A minibinder against a DUF503 domain-containing protein

The target was a DUF503 domain-containing protein from Spirochaetales, represented by this sequence: MVVSMIQLIFEIPDVESIKDKRKIVRSIKDKLHRQFHISAAEVDLQDSLSFAHIGGALVSNSRSFGESVLNKAFTMIEHEAPVRIQDVQIYSEEF

The starting design was a minibinder of 63 residues: MFEFLKKMSQEQREAFAEVAKAAFYDFALGAFEGEEDPEIYENAEKNTKEIADRVEKEILTIN

Predicted structure:
Amino acid sequence: MVVSMIQLIFEIPDVESIKDKRKIVRSIKDKLHRQFHISAAEVDLQDSLSFAHIGGALVSNSRSFGESVLNKAFTMIEHEAPVRIQDVQIYSEEF
Amino acid sequence: MFEFLKKMSQEQREAFAEVAKAAFYDFALGAFEGEEDPEIYENAEKNTKEIADRVEKEILTIN
């Protein structure tokens, strides 16, 4: 089994309240789960109005497949979500 | 190992551990879909849980 992880830090440039930030973050997490089977959560910056730090994971039988899925998910967020990507890191470990 | 976790707080590591556990549950659901043999299902679920518990421990204790 391969565990592939993503760290994603992004800015939400037009957010006016913490409630609106949380709605955007929830929408991203739901898309990650529904479209890519990526489990995700906020791992830091929960009190930041303008920034979010999401950690996600996917289990698969292939390092290349797992990282391909995470790259596709990152590309979806970059093109479709109302955010500006600040950092992305992808890792895999076999167990 | 996940070397990036060495730089994280215990709270952040706990969040990553929960995310990894959820990913193992999603993997188990997909892997066992349509499996009708209860012995094969039970063994696969047990093995997935054992690996998930090991991964959680490694995330929480990495140095």

The site lay mainly on the target's β-strands. Target Met1, Val3, Met5, Val43, Val59, Tyr91 and Phe95 formed a hydrophobic surface, together with the small residues Ala40, Ala41, Gly55, Gly56 and Ala57, while Gln7, His33, Ser39, Asp44 and Asn61 offered polar groups. The binder laid its second helix across this surface, with further contacts from its N-terminal segment and third helix. All structures and outcomes were computed rather than measured, each effect coming from a comparison of predicted interfaces.

The first step applied F2N/D26M to the starting design, the initial incumbent. Binder Phe2, in the N-terminal loop, had touched target Val3, Met5, Tyr91, Ser92, Glu93 and Phe95, and Asp26, in the second helix, had hydrogen-bonded to target His33 and Ser39. Predicted affinity fell sharply. Asn2 reached only Tyr91, and Met26 lay against target His33, His37 and Ser39 without hydrogen bonds. Either the lost aromatic packing or the lost polar pairing could have been responsible.

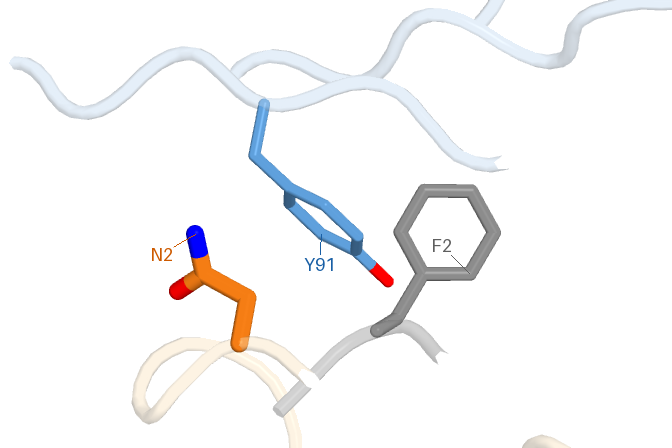
F2N beside target Tyr91, with the old binder laid onto the new pose, the old side chain in gray, the new one in orange and the target in blue. Dashes in these pictures mark polar contacts in a single prediction; only those that persist from model to model count as bonds in the text.

Step 2 made E11K/F16M in the second helix. Binder Glu11 had no persistent partner on the target, whereas Phe16 rested on target Met5, Gln7, Val43 and Gly55. The pair was predicted to impair binding. Lys11 also stayed clear of the target, and Met16 kept the ring's partners except Gln7. A flexible methionine may have covered this patch less fully, but the step did not separate the edits.

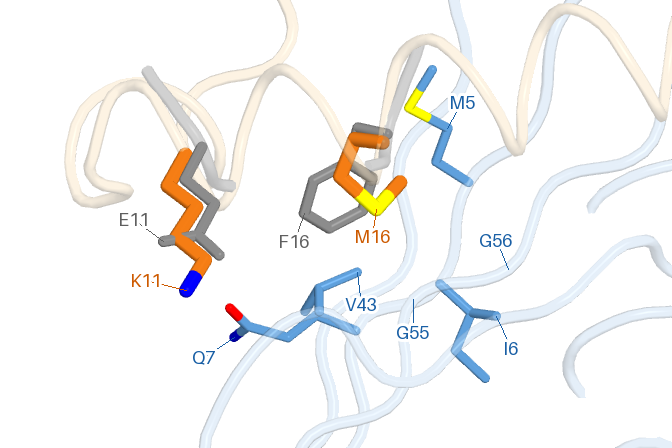
E11K/F16M, with target Met5, Ile6, Gln7, Val43, Gly55 and Gly56.

Step 3, E58T, replaced a glutamate in the binder's third helix that only grazed target Phe95. The edit was predicted to be very harmful. Thr58 settled against Phe95, but binder Phe2, Phe4 and Phe27 lost touch with target Ser92, Met5 and Asn61, respectively. Threonine is β-branched and suits helices less well than glutamate, so it may have disturbed how the binder presented its other side chains.

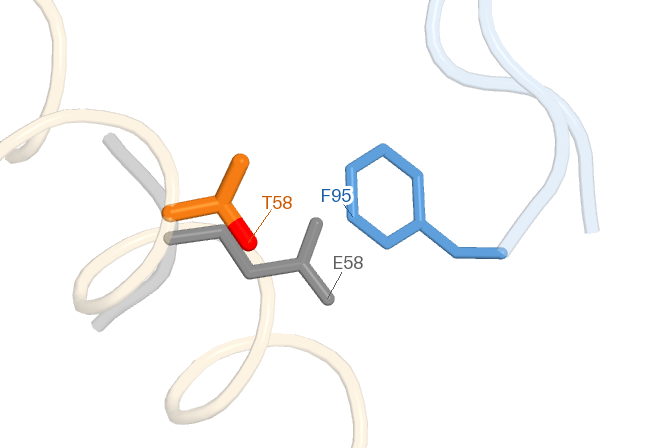
E58T beside target Phe95.

In step 4, F4Y added a hydroxyl to a ring in the binder's first helix that lay against target Met5, Gln7 and Tyr91. This was predicted to destabilize the complex severely. The variant could not be placed reliably on the target, leaving its contacts unknown. One possibility was that the site could not house the hydroxyl or replace the water it would shed on burial.

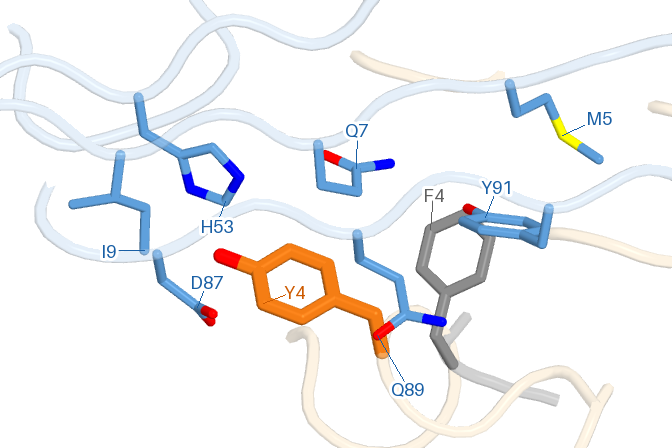
F4Y among target residues including Met5, Gln7, His53, Gln89 and Tyr91.

Step 5 made the same chemical change in the second helix, F24Y, where the binder's ring touched target Met1, Val3 and Val59. Predicted affinity fell. Tyr24 kept Met1 and Val59 but lost Val3, while binder Phe27 parted from target Met1 and binder Phe16 from target Gln7. The nonpolar side chains around position 24 probably had little to offer a hydroxyl.

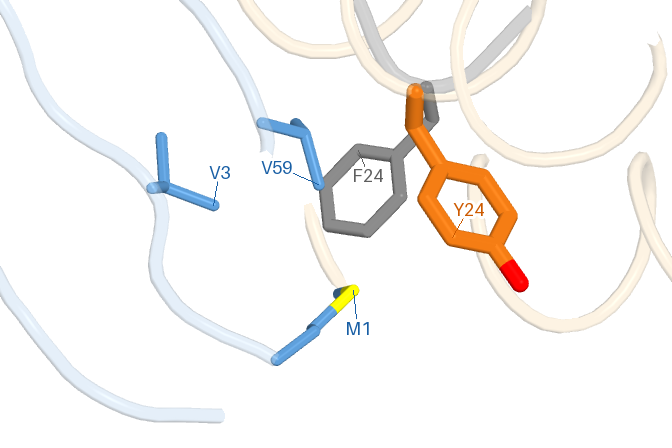
F24Y with target Met1, Val3 and Val59.

Step 6 was I51T, at a third-helix residue that leaned on target Met1. It was predicted to diminish binding. Thr51 still reached Met1, so the loss of a partner was not the explanation. A smaller, more polar side chain may have shielded the methionine less well or weakened the binder's own packing.

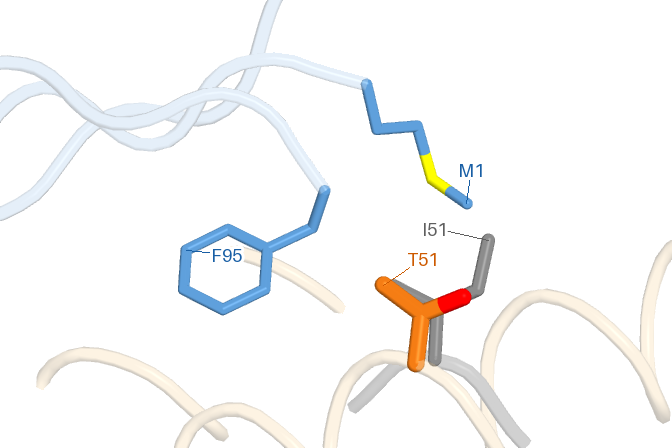
I51T with target Met1 and Phe95.

Step 7 combined F4L/V19Y. Binder Phe4 had contacted target Met5, Gln7 and Tyr91, and Val19, in the second helix, had sat over target Ser39, Ala40, Ala41, Gly56 and Ala57. Predicted affinity fell steeply, and no dependable bound arrangement emerged. Such small target residues let a helix approach closely, which plausibly left no room for tyrosine, although removing the ring at position 4 could also have contributed.

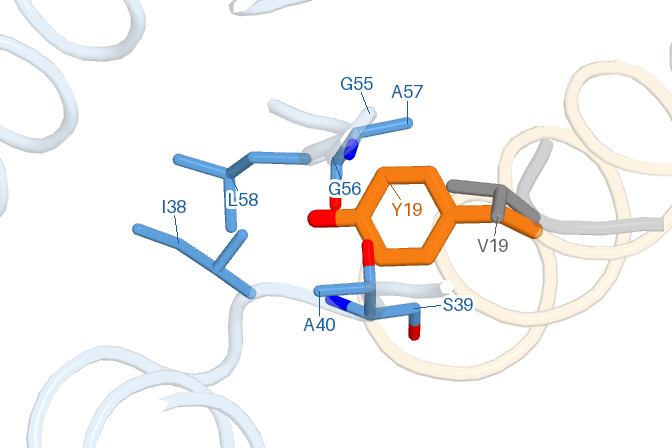
V19Y, with the variant laid onto the earlier design's pose, near target Ile38 to Ala40 and Gly55 to Leu58.

Step 8, F4Y/E58P, again altered the binder ring beside target Met5, Gln7 and Tyr91, along with the glutamate at the edge of target Phe95. The combination was predicted to impair binding greatly. Its position on the target was too uncertain for contacts to be assigned. F4Y alone had behaved similarly, so any further cost of proline, which interrupts a helix's backbone hydrogen bonds, could not be judged.

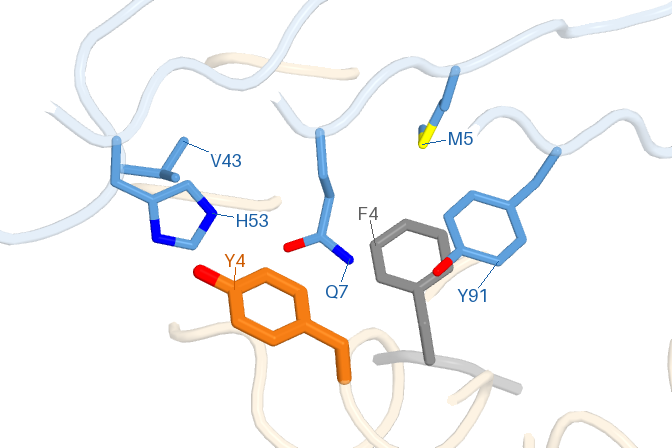
F4Y, with the variant laid onto the earlier design's pose, near target Met5, Gln7, Val43, His53 and Tyr91.

Step 9 introduced F27Y/G30L toward the end of the second helix. Binder Phe27 had touched target Met1, Val59, Ser60 and Asn61, and Gly30 had made no lasting contact. The edits were predicted to improve binding, and both passed into a new incumbent. Tyr27 stayed against Met1, Val59 and Ser60 and formed a hydrogen bond to Asn61, while Leu30 reached His37 in a target loop. Unlike Tyr24, this tyrosine found a polar partner, and leucine also favors a helix more than glycine does. Either edit, or both, could have produced the gain.

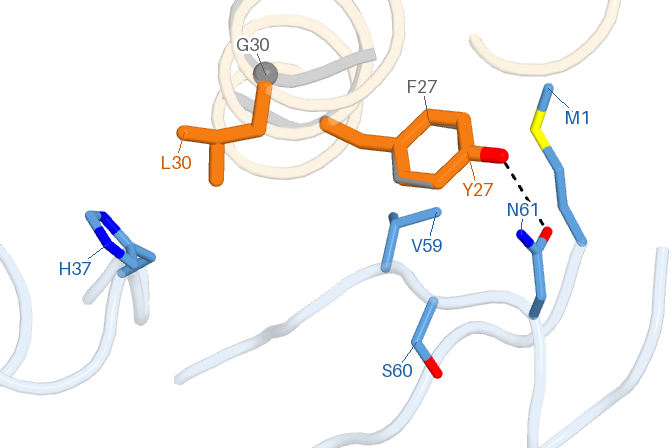
F27Y/G30L with target Met1, His37, Val59, Ser60 and Asn61.

Step 10 tested A20G/R54M. Binder Ala20, in the second helix, lightly brushed target Met5 and Ala57, as Arg54, in the third, did target Phe95. The change was predicted to be harmful. Gly20 remained in marginal contact, and Met54 lay more fully against Phe95. Glycine may have loosened the main binding helix by more than that packing repaid, though a cost of removing the arginine was not excluded.

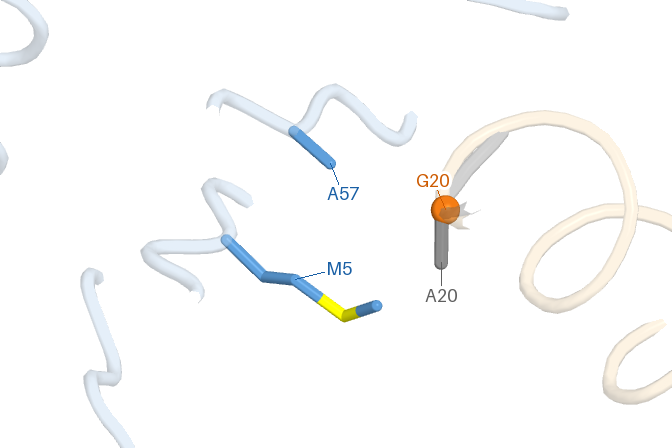
A20G with target Met5 and Ala57.

Step 11 made E11K alone, at the binder glutamate that had no regular contact with the target. Predicted affinity fell. Lys11 found no partner either, but target Gln7 exchanged binder Phe4 and Phe16 for binder Met8, and binder Phe2 lost target Ser92. The charge reversal presumably acted indirectly. This also meant that the loss in step 2 could not simply be assigned to F16M.

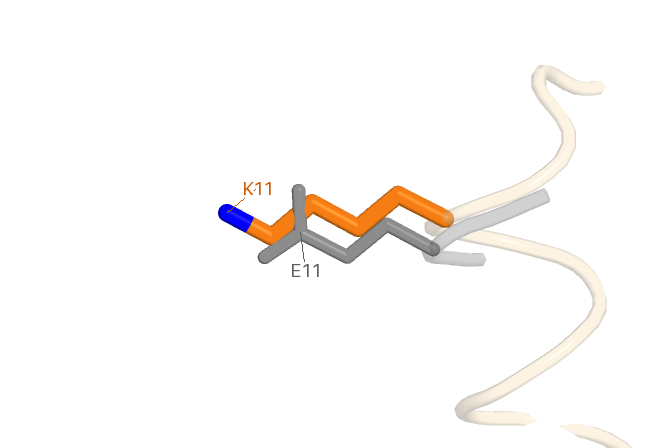
E11K, with no target residue near enough to be drawn.

Step 12, A31T, changed another second-helix residue that stood apart from the target, next to binder Leu30. The edit was predicted to boost binding and joined F27Y/G30L in the incumbent. Thr31 made no consistent contact with the target either, so the contacts did not explain the gain.

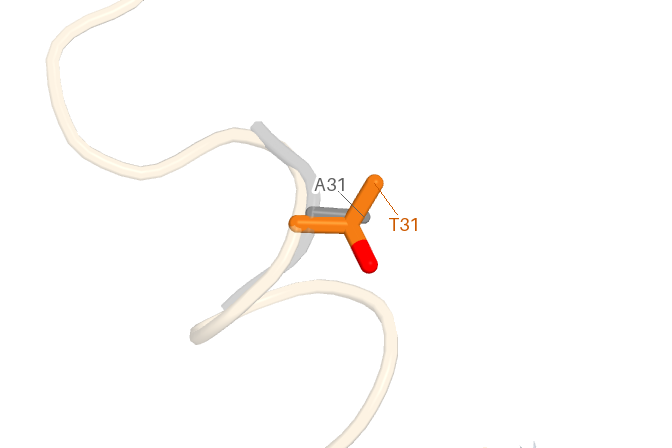
A31T, with no target residue within drawing distance.

Step 13 applied F2N by itself, removing the binder ring that lay among target Val3, Met5, Tyr91, Ser92, Glu93 and Phe95. It was predicted to destabilize the complex greatly. Asn2 held none of these contacts. Farther away, binder Ala23 lost its backbone hydrogen bond to target Ser39, and binder Thr48 left target Met1. Phe2 thus appeared to be a hydrophobic anchor that a small amide could not replace, and its removal may have been enough to account for step 1.

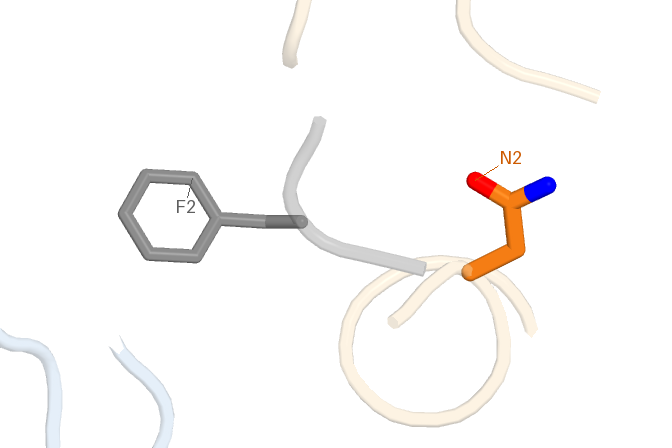
F2N, with the old binder laid onto the new pose and no target residue near enough to be drawn.

Step 14 paired F16M/V19I. Binder Phe16 had covered target Met5, Gln7, Val43 and Gly55, and Val19 had faced target Ser39 to Ala41, Gly56 and Ala57. Together the edits were predicted to diminish binding. Met16 again failed to reach Gln7. Ile19 traded Ala40 for Gly55 and made a backbone hydrogen bond to Ser39, while binder Ala23 lost its own bond to that serine. The helix may have shifted slightly in response to either edit.

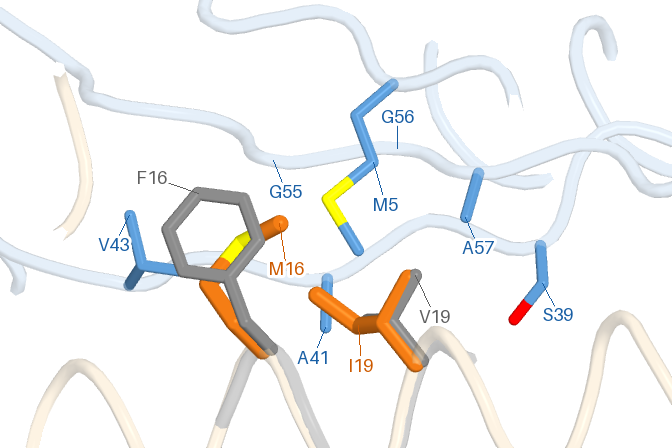
F16M/V19I with target Met5, Ser39, Ala41, Val43 and Gly55 to Ala57.

Step 15 isolated V19I, enlarging the binder valine over the same small target residues by one carbon. The edit was predicted to be harmless but brought no clear gain, and the incumbent kept valine. Ile19 touched target Ala41, Gly55, Gly56 and Ala57, giving up Ser39 and Ala40. The patch apparently accepted either branched aliphatic residue, which pointed to F16M as the likelier cause of the loss in step 14.

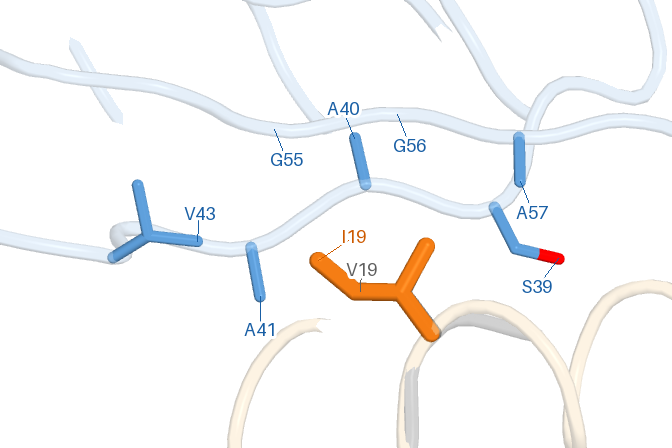
V19I with target Ser39 to Ala41, Val43 and Gly55 to Ala57.

Step 16 was F16Y/D26G, affecting the binder ring on target Met5, Gln7, Val43 and Gly55 and the aspartate bonded to target His33 and Ser39. Predicted affinity fell a long way. Tyr16 kept Val43 and Gly55 and hydrogen-bonded to target His53, but left Met5 and Gln7. Gly26 had no stable contact, and binder Leu30 came away from target His37. The new hydrogen bond evidently did not offset the combined losses, although the share of each edit was unknown.

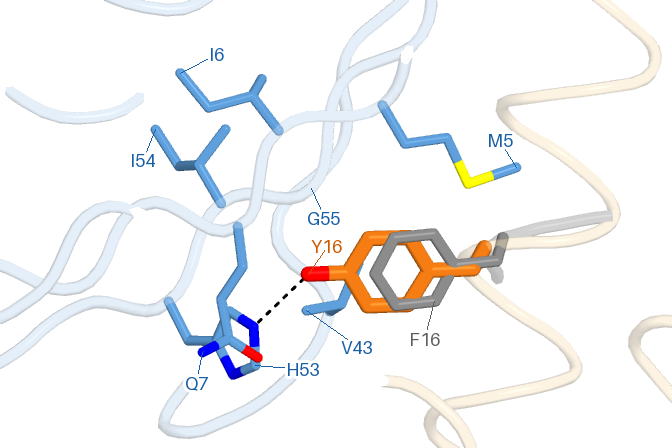
F16Y among target residues including Met5, Gln7, Val43, His53 and Gly55.

Step 17 made F2N/S9T. Binder Phe2 had bridged target Val3 and Met5 and the strand bearing Tyr91 and Phe95, while Ser9 sat in a binder loop without a regular target partner. The pair was predicted to impair binding severely. Asn2 only skimmed Tyr91, and Thr9 stayed off the target. As in step 13, binder Glu58 came close to the like-charged target Glu93. The missing ring was the probable main cause, since every variant carrying F2N had fared similarly.

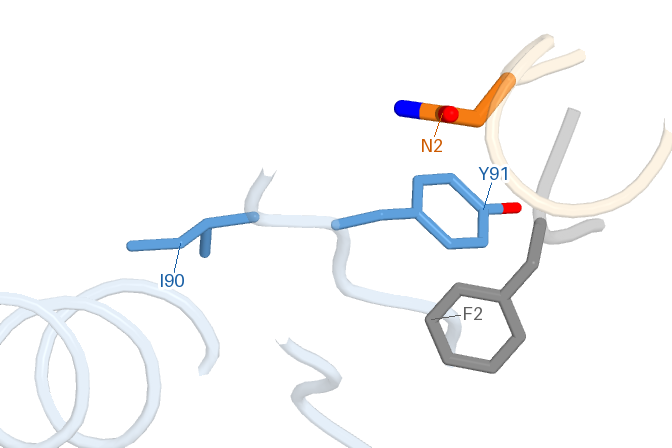
F2N, with the old binder laid onto the new pose, near target Ile90 and Tyr91.

The best design overall was the incumbent from step 12, which carried F27Y/G30L/A31T and had a confidently modelled interface and higher predicted affinity than the start: MFEFLKKMSQEQREAFAEVAKAAFYDYALLTFEGEEDPEIYENAEKNTKEIADRVEKEILTIN

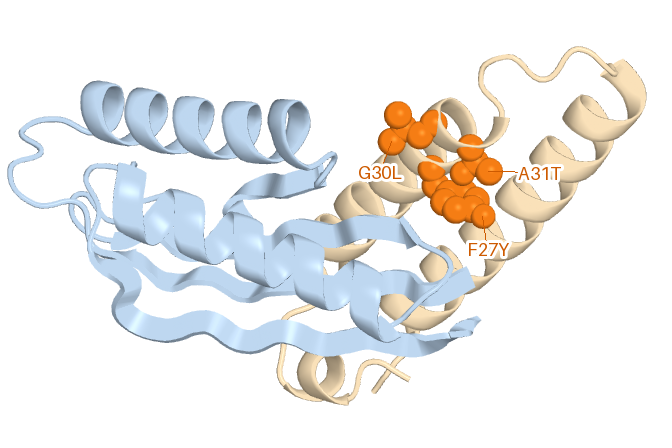
The whole final complex, with the target in pale blue, the binder in pale orange and the side chains changed by F27Y/G30L/A31T as orange spheres.

The predictions favored a binder that covered the target's strands with phenylalanines: Phe2 among target Val3, Met5, Tyr91 and Phe95, Phe4 and Phe16 around target Met5 and Gln7, and Phe24 on target Met1, Val3 and Val59. Single edits supported positions 2, 4 and 24, while the case for position 16 rested on paired edits. Valine or isoleucine suited binder position 19, over the target's alanines and glycines, and isoleucine was preferred to threonine at position 51, against target Met1. Where the site turned polar, the favored design placed Asp26 by target His33 and Ser39, Tyr27 by target Asn61 and Leu30 on target His37, the last two having been tested only together. Binder Thr31 was also favored, for no visible reason.

The predictions argued against a small polar residue at binder position 2, hydroxyls on the rings at 4 and 24, lysine at 11 and threonine at 58. Less directly, they disfavored a bulky ring at 19 and new glycines in the second helix. An added contact did not by itself raise predicted affinity, and the favored design extended the edge of the interface while keeping its hydrophobic center intact.